# Substitutions in a minibinder against ribosomal protein uS11

The target was small ribosomal subunit protein uS11.

Target sequence: MAKTPTRARKRVKKQVADGMAHIHASFNNTIVTITDRQGNALSWATAGGSGFRGSRKSTPFAAQIAAERAAEAAKEYGLKNVEVFVNGPGPGRESSIRALNAAGFRVTNITDVTPIPHNGCRPPKKRRV

Starting binder sequence: SPQAEAQILAKMIMNPVNHTMDEYGIDDPELLEALRRYLQEIAEKGDVEALEDLMDKLQKMSPEEIYEFLEEIAAQQ

The predicted pose of the binder on its target:
Amino acid sequence: MAKTPTRARKRVKKQVADGMAHIHASFNNTIVTITDRQGNALSWATAGGSGFRGSRKSTPFAAQIAAERAAEAAKEYGLKNVEVFVNGPGPGRESSIRALNAAGFRVTNITDVTPIPHNGCRPPKKRRV
Amino acid sequence: SPQAEAQILAKMIMNPVNHTMDEYGIDDPELLEALRRYLQEIAEKGDVEALEDLMDKLQKMSPEEIYEFLEEIAAQQ
């Protein structure tokens, strides 16, 4: 039995009351992905994909628009509570979180998960070759 | 580090593409595996900007356009 695209899509949306928002706020772009508790994507948007280009996509406003788009799409799943994980130092960190809250989600927790750079001023230690 | 950031982005791309294909009615793990290999090659180079640009492009694409993109990637392999 061949899988065929004639069944255009599954219309049954799982209901997800509790989820996560993963914000990647680089200097160049802001990317917002909304997931269930297992990390499976429900919706997503980027500042660059929301009509902003170049330096404009690295602004708080562009991040706000991206977060609003992701949030609106995620509402089809019944999402209400969102734990936010933010990554990166970009200018869209605060504005994207505020936009999620303004979209009607209850932001239950905010965790900064930016990878810690190895930039300590450590003297050279014995190192394996 | 660029490599660590790129690995995060590669995962952030895989999830929504998989979701889009599922909603489009396509269940083809080989296409998704081809995408994963494609992204890993970019991520190993630490090319964060390329991954960010790809996410911007994919977000503007229809599910059909994403499917065609995946087929092109798979054909390169």

All structures and binding outcomes here were computed, not measured.

## E to D at position 52, D to E at 56, Q to M at 59

In the starting baseline, binder E52 hydrogen-bonded to target S26, and D56 bonded to target N29, T46 and K57. Binder Q59 lay against target W44 and hydrogen-bonded to T46.

These substitutions greatly weakened predicted affinity and were discarded. The mutant could not be placed reliably on the target, so its contacts were unknown, and no single substitution could be blamed.

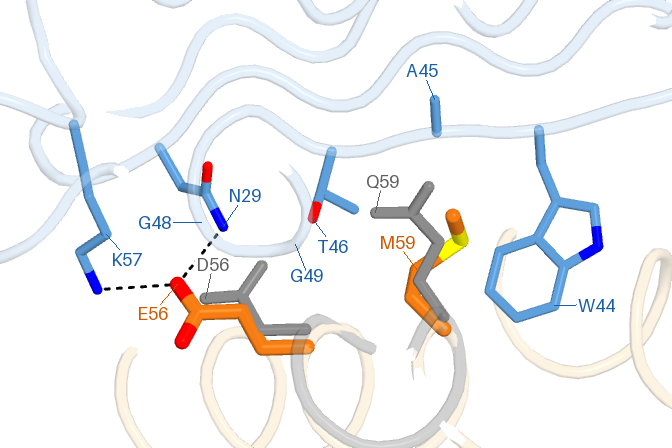
D to E at position 56 and Q to M at 59 (old side chains gray, new orange), with target N29, W44, T46 and K57 (blue). These views use one predicted model apiece and draw its polar contacts as dashes; the text follows the consensus of the predictions, so the two can differ.

## I to R at position 8, Q to D at 59

Binder I8 rested on target P115, while Q59 met target W44, A45, T46 and G49.

Scored against the target, this mutant showed a large gain in predicted affinity and became the baseline. R8 only grazed target N87 and P115. D59 kept the glutamine's contacts and added a salt bridge to target R69. That charge pairing plausibly helped, although this mutant alone could not separate the two substitutions.

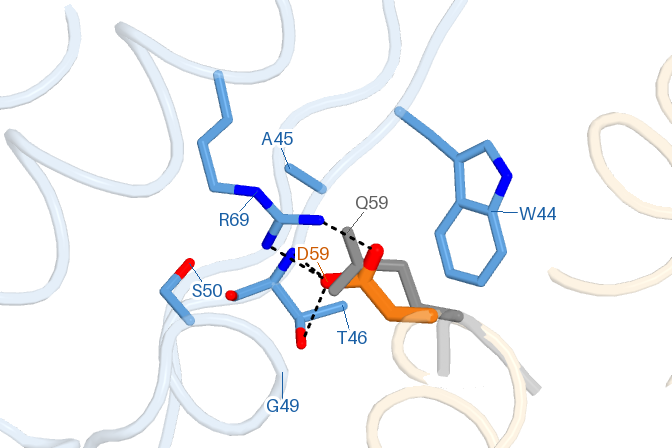
Q to D at position 59, with target W44, T46 and R69.

## R to L at position 8, E to D at 23

Binder R8 skimmed the target, whereas E23 formed a salt bridge with target K13 and a hydrogen bond with Y77.

The mutant's modelled binding underperformed the baseline. L8 settled against target N87, and D23 held K13 but lost Y77. The shorter acid probably could not span both partners, though either substitution may have contributed.

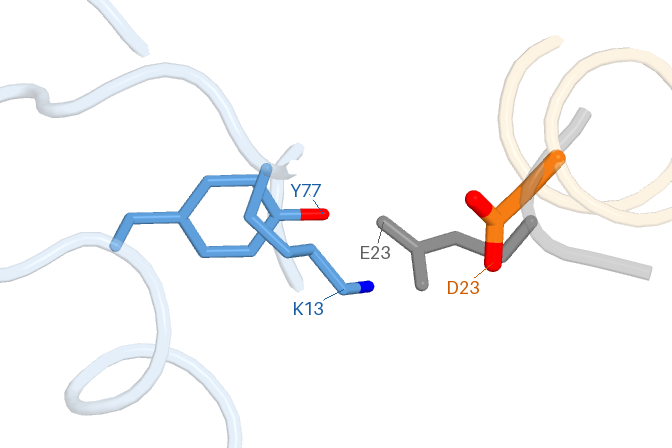
E to D at position 23, with target K13 and Y77.

## P to A at position 16

Binder P16, in helix 1, lay against target W44.

Swapped into the baseline, alanine boosted predicted binding and was kept. It still met W44. Elsewhere, binder E5 and M55 gained contact with target H24 and T46 respectively, while binder M12 lost target I31. Proline strains helices, so removing it may have let this one seat better.

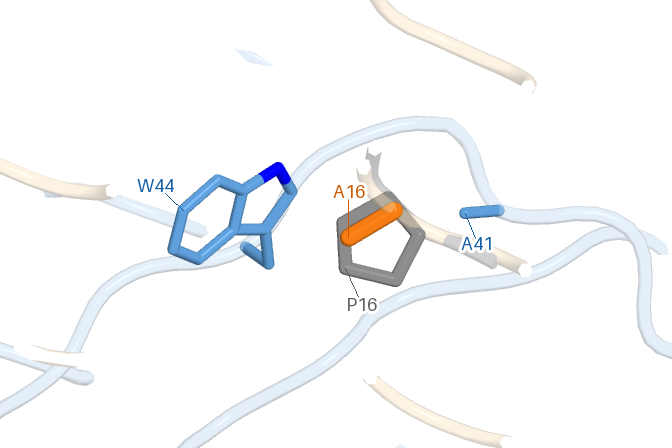
P to A at position 16, with target A41 and W44.

## Y to Q at position 24

Binder Y24, at the end of helix 1, only brushed target T6.

Glutamine left predicted affinity about as it was and was not adopted. It lightly touched target P5 and R7, suggesting that neither side chain gained much from this loop.

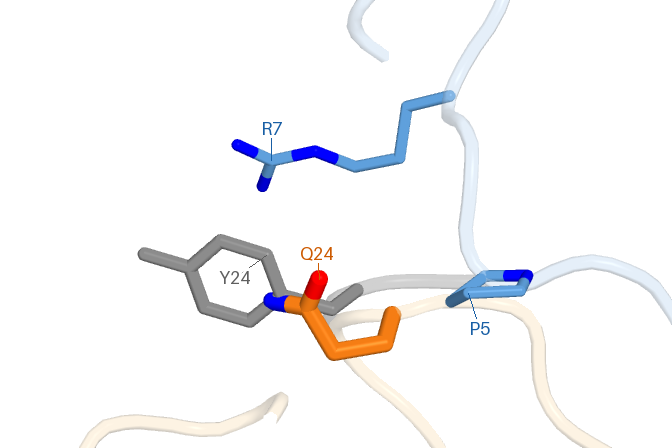
Y to Q at position 24, with target P5 and R7.

## E to Q at position 49, K to A at 60, I to V at 66

Binder E49 hydrogen-bonded to target N28, K60 leaned on target G49, and I66 had no lasting target contact.

This mutant registered a gain in computed affinity, and all three substitutions were carried forward. Q49 kept the bond to N28, while A60 and V66 made no steady contact. The contacts did not explain the gain or single out a substitution.

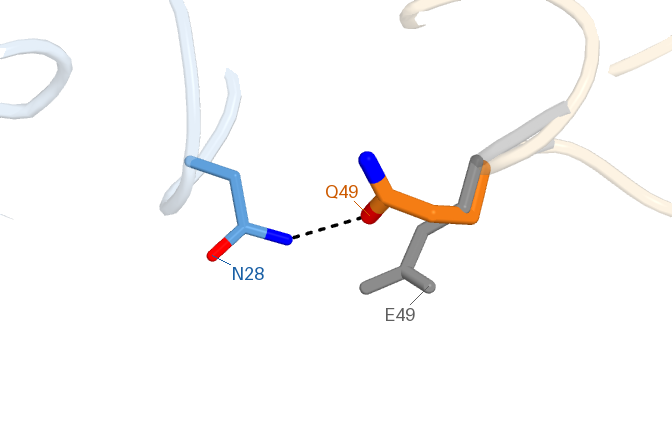
E to Q at position 49, with target N28.

## N to P at position 15

Binder N15 hydrogen-bonded to the backbone of target G39 and A41 and nestled against N40.

The proline mutant's predicted binding fell far below the baseline's. P15 scarcely reached that loop, and binder E23 lost its salt bridge to target K13. Proline cannot donate hydrogen bonds and may also have distorted helix 1.

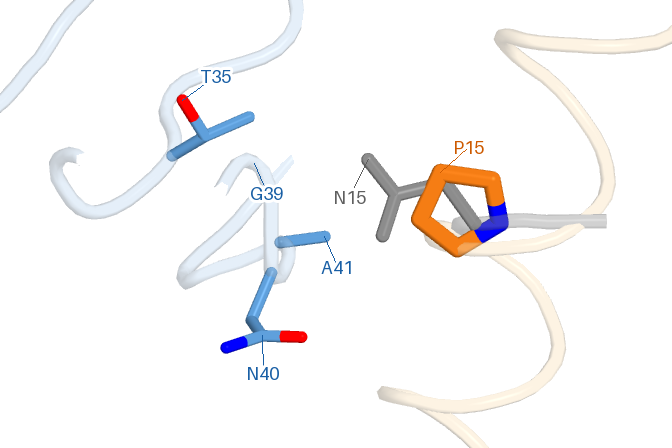
N to P at position 15, with target G39, N40 and A41.

## I to F at position 13, E to Q at 23

Binder I13 made no steady target contact, while E23 engaged target K13 and Y77.

Introduced into the baseline, the pair impaired modelled binding. F13 found no partner, and Q23 traded both interactions for contact with target K10. Binder H19 picked up target W44 and Y77, but binder M55 and D59 lost W44. The missing charge may have mattered, as may the bulkier F13.

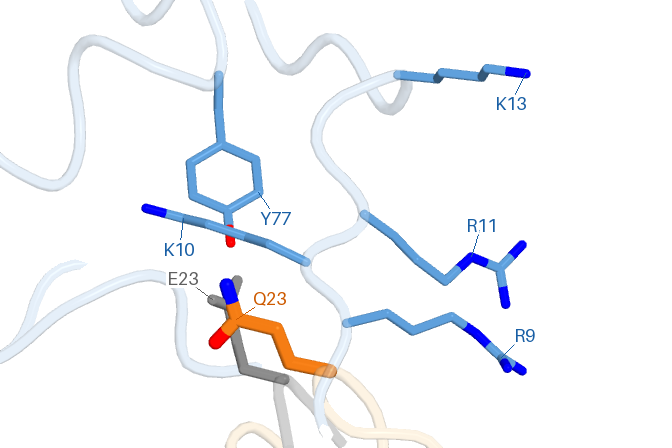
E to Q at position 23, with target K10, K13 and Y77.

## E to M at position 23, Q to M at 49, D to S at 59

All three binder residues made polar contacts: E23 with target K13 and Y77, Q49 with target N28, and D59 with target T46 and R69.

Together, the substitutions sharply weakened predicted affinity. M23 lay against target R11 instead, and M49 merely brushed N28. S59 kept the bond to T46's backbone but lost the bond to its side chain and the bridge to R69. The accumulated polar losses were the likely cause.

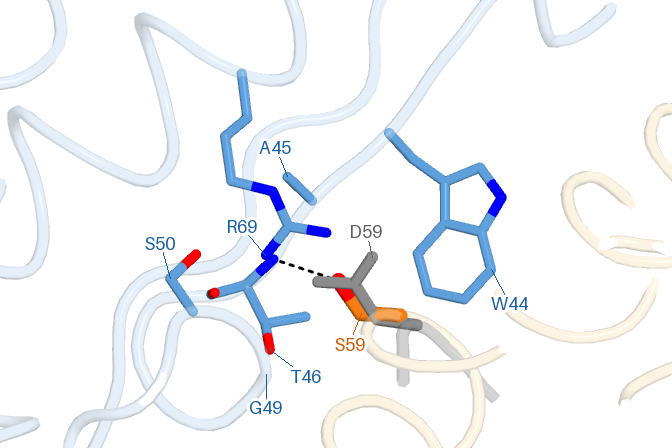
D to S at position 59, with target W44, T46 and R69.

## R to T at position 8

Binder R8 had only glancing contact with target N87 and P115.

Assessed against the target, the threonine mutant showed essentially no change in predicted affinity, so R8 stayed. T8 made no persistent contact. Arginine thus seemed dispensable, pointing to D59 as the source of their earlier joint gain.

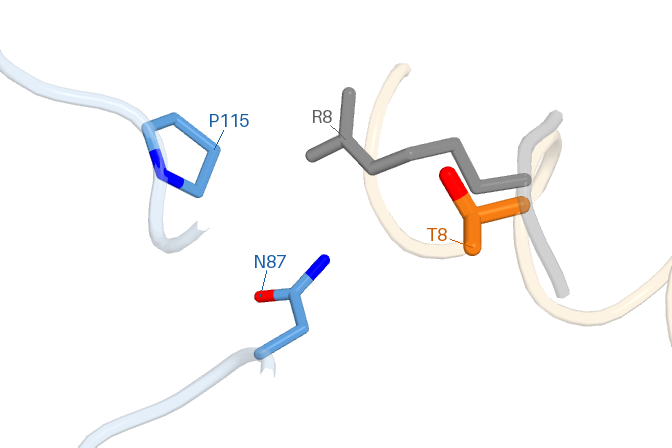
R to T at position 8, with target N87 and P115.

## D to G at position 59

Binder D59 sat against the target strand from W44 to T46, hydrogen-bonding to T46 and pairing with R69.

In modelled binding, the glycine mutant underperformed the baseline by a wide margin. G59 just grazed target W44 and G49. This lone substitution suggested that the aspartate was an anchor, though glycine may also have loosened helix 3.

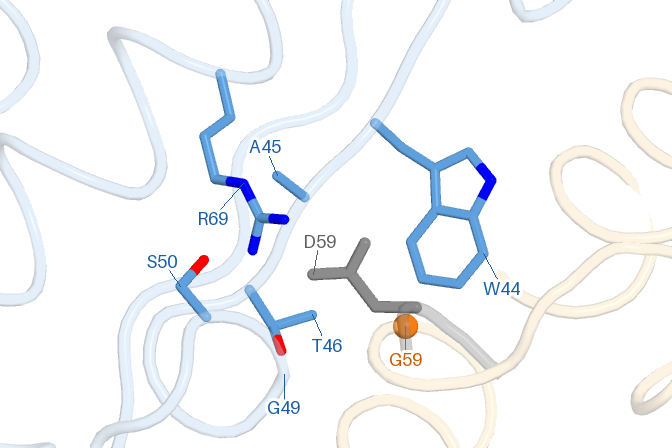
D to G at position 59, with target W44, T46, G49 and R69.

## H to Y at position 19

Binder H19 rested on target A41 and L42 and hydrogen-bonded to the backbone of both.

Placed in the baseline, tyrosine severely impaired predicted binding. It kept the packing and the L42 bond but lost the A41 bond. Histidine's compact ring, with two nitrogens, probably matched this stretch of backbone better than a longer ring with one hydroxyl.

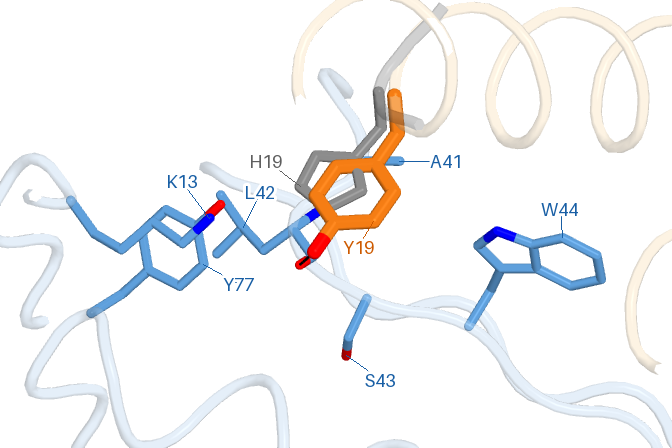
H to Y at position 19, with target A41, L42 and Y77.

## N to P at position 15, H to F at 19

Between them, binder N15 and H19 hydrogen-bonded to the target backbone at G39, A41 and L42.

The double substitution left computed affinity much weaker. P15 hardly touched the target, and F19 pressed against target A41, L42 and Y77 without hydrogen bonds. Nonpolar contact apparently could not replace the backbone bonds.

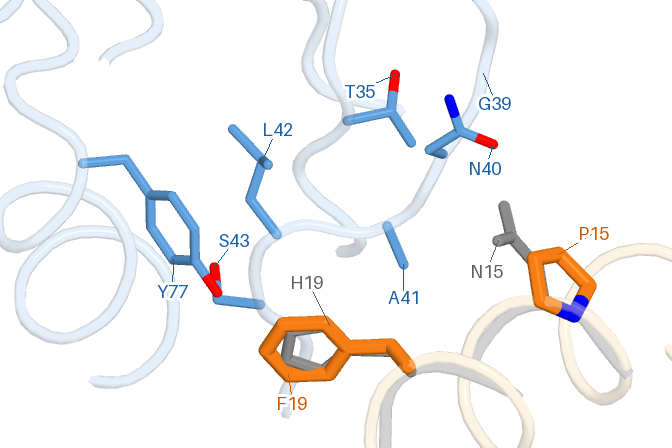
N to P at position 15 and H to F at 19, with target G39, A41, L42 and Y77.

## N to P at position 15, E to R at 23, Y to A at 24

Binder N15 gripped target G39 and A41, E23 held target K13 and Y77, and Y24 skimmed target P5 to R7.

This mutant scored a large loss in predicted affinity. R23 kept the Y77 bond and paired with target E76 instead of K13, A24 grazed target R7, and P15 again lacked the backbone bonds. Proline alone had been very costly, so the effect of the charge reversal remained unclear.

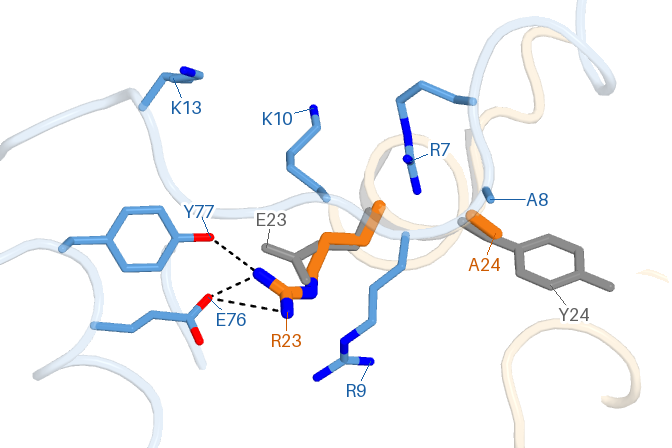
E to R at position 23 and Y to A at 24, with target R7, K13, E76 and Y77.

## L to R at position 32

Binder L32, in helix 2, had no sustained target contact.

The arginine mutant's predicted binding trailed the baseline's. R32 also stayed clear of the target, so contacts offered no explanation. The charge may have disturbed the binder's own packing.

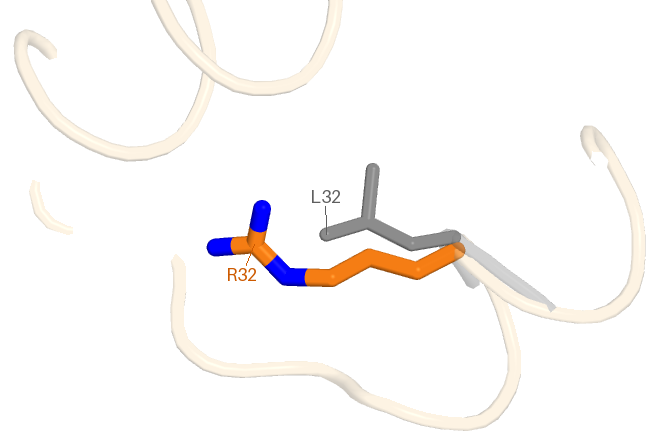
L to R at position 32, with no target residue near enough to draw.

## G to R at position 25

Binder G25, in the loop after helix 1, made no stable target contact.

Substituted into the baseline, arginine impaired modelled binding. It only brushed target R11. Like charges meeting, or the loss of glycine's flexibility in the loop, could have been responsible.

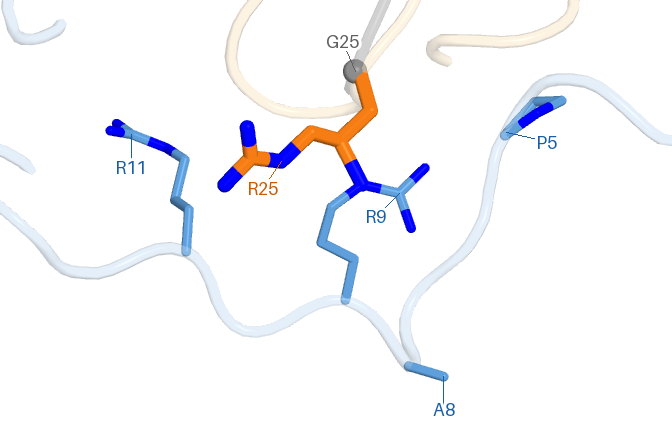
G to R at position 25, with target P5, R9 and R11.

## The resulting design and the target's preferences

The best design combined I to R at position 8, P to A at 16, E to Q at 49, Q to D at 59, K to A at 60 and I to V at 66. Its interface was modelled confidently, and its predicted binding far exceeded the starting binder's.

Final binder sequence: SPQAEAQRLAKMIMNAVNHTMDEYGIDDPELLEALRRYLQEIAEKGDVQALEDLMDKLDAMSPEEVYEFLEEIAAQQ

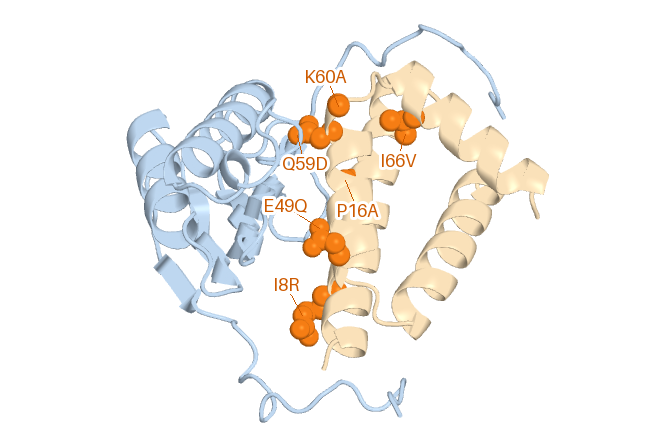
The final complex, with the target pale blue, the binder pale orange and the substituted side chains as orange spheres.

The predictions favored precise polar contacts from binder helices 1 and 3. On helix 1, that meant asparagine at 15 and histidine at 19 bonding to the target backbone, alanine at 16 against target W44, and probably glutamate at 23 reaching target K13 and Y77. On helix 3, it meant aspartate at 59, engaging target T46 and R69.

Binder Q49, E52 and D56 added hydrogen bonds but were never changed alone. Binder L9, M12, M55 and L58 covered target H24, I31 and W44, and binder D22 paired with target K10, but none of these was varied. Positions 8 and 24 tolerated threonine and glutamine respectively.

The predictions disfavored proline at 15 or 16, larger aromatic rings at 19, arginine at 25 or 32, and mutants that gave up the glutamate at 23 or the aspartate at 59.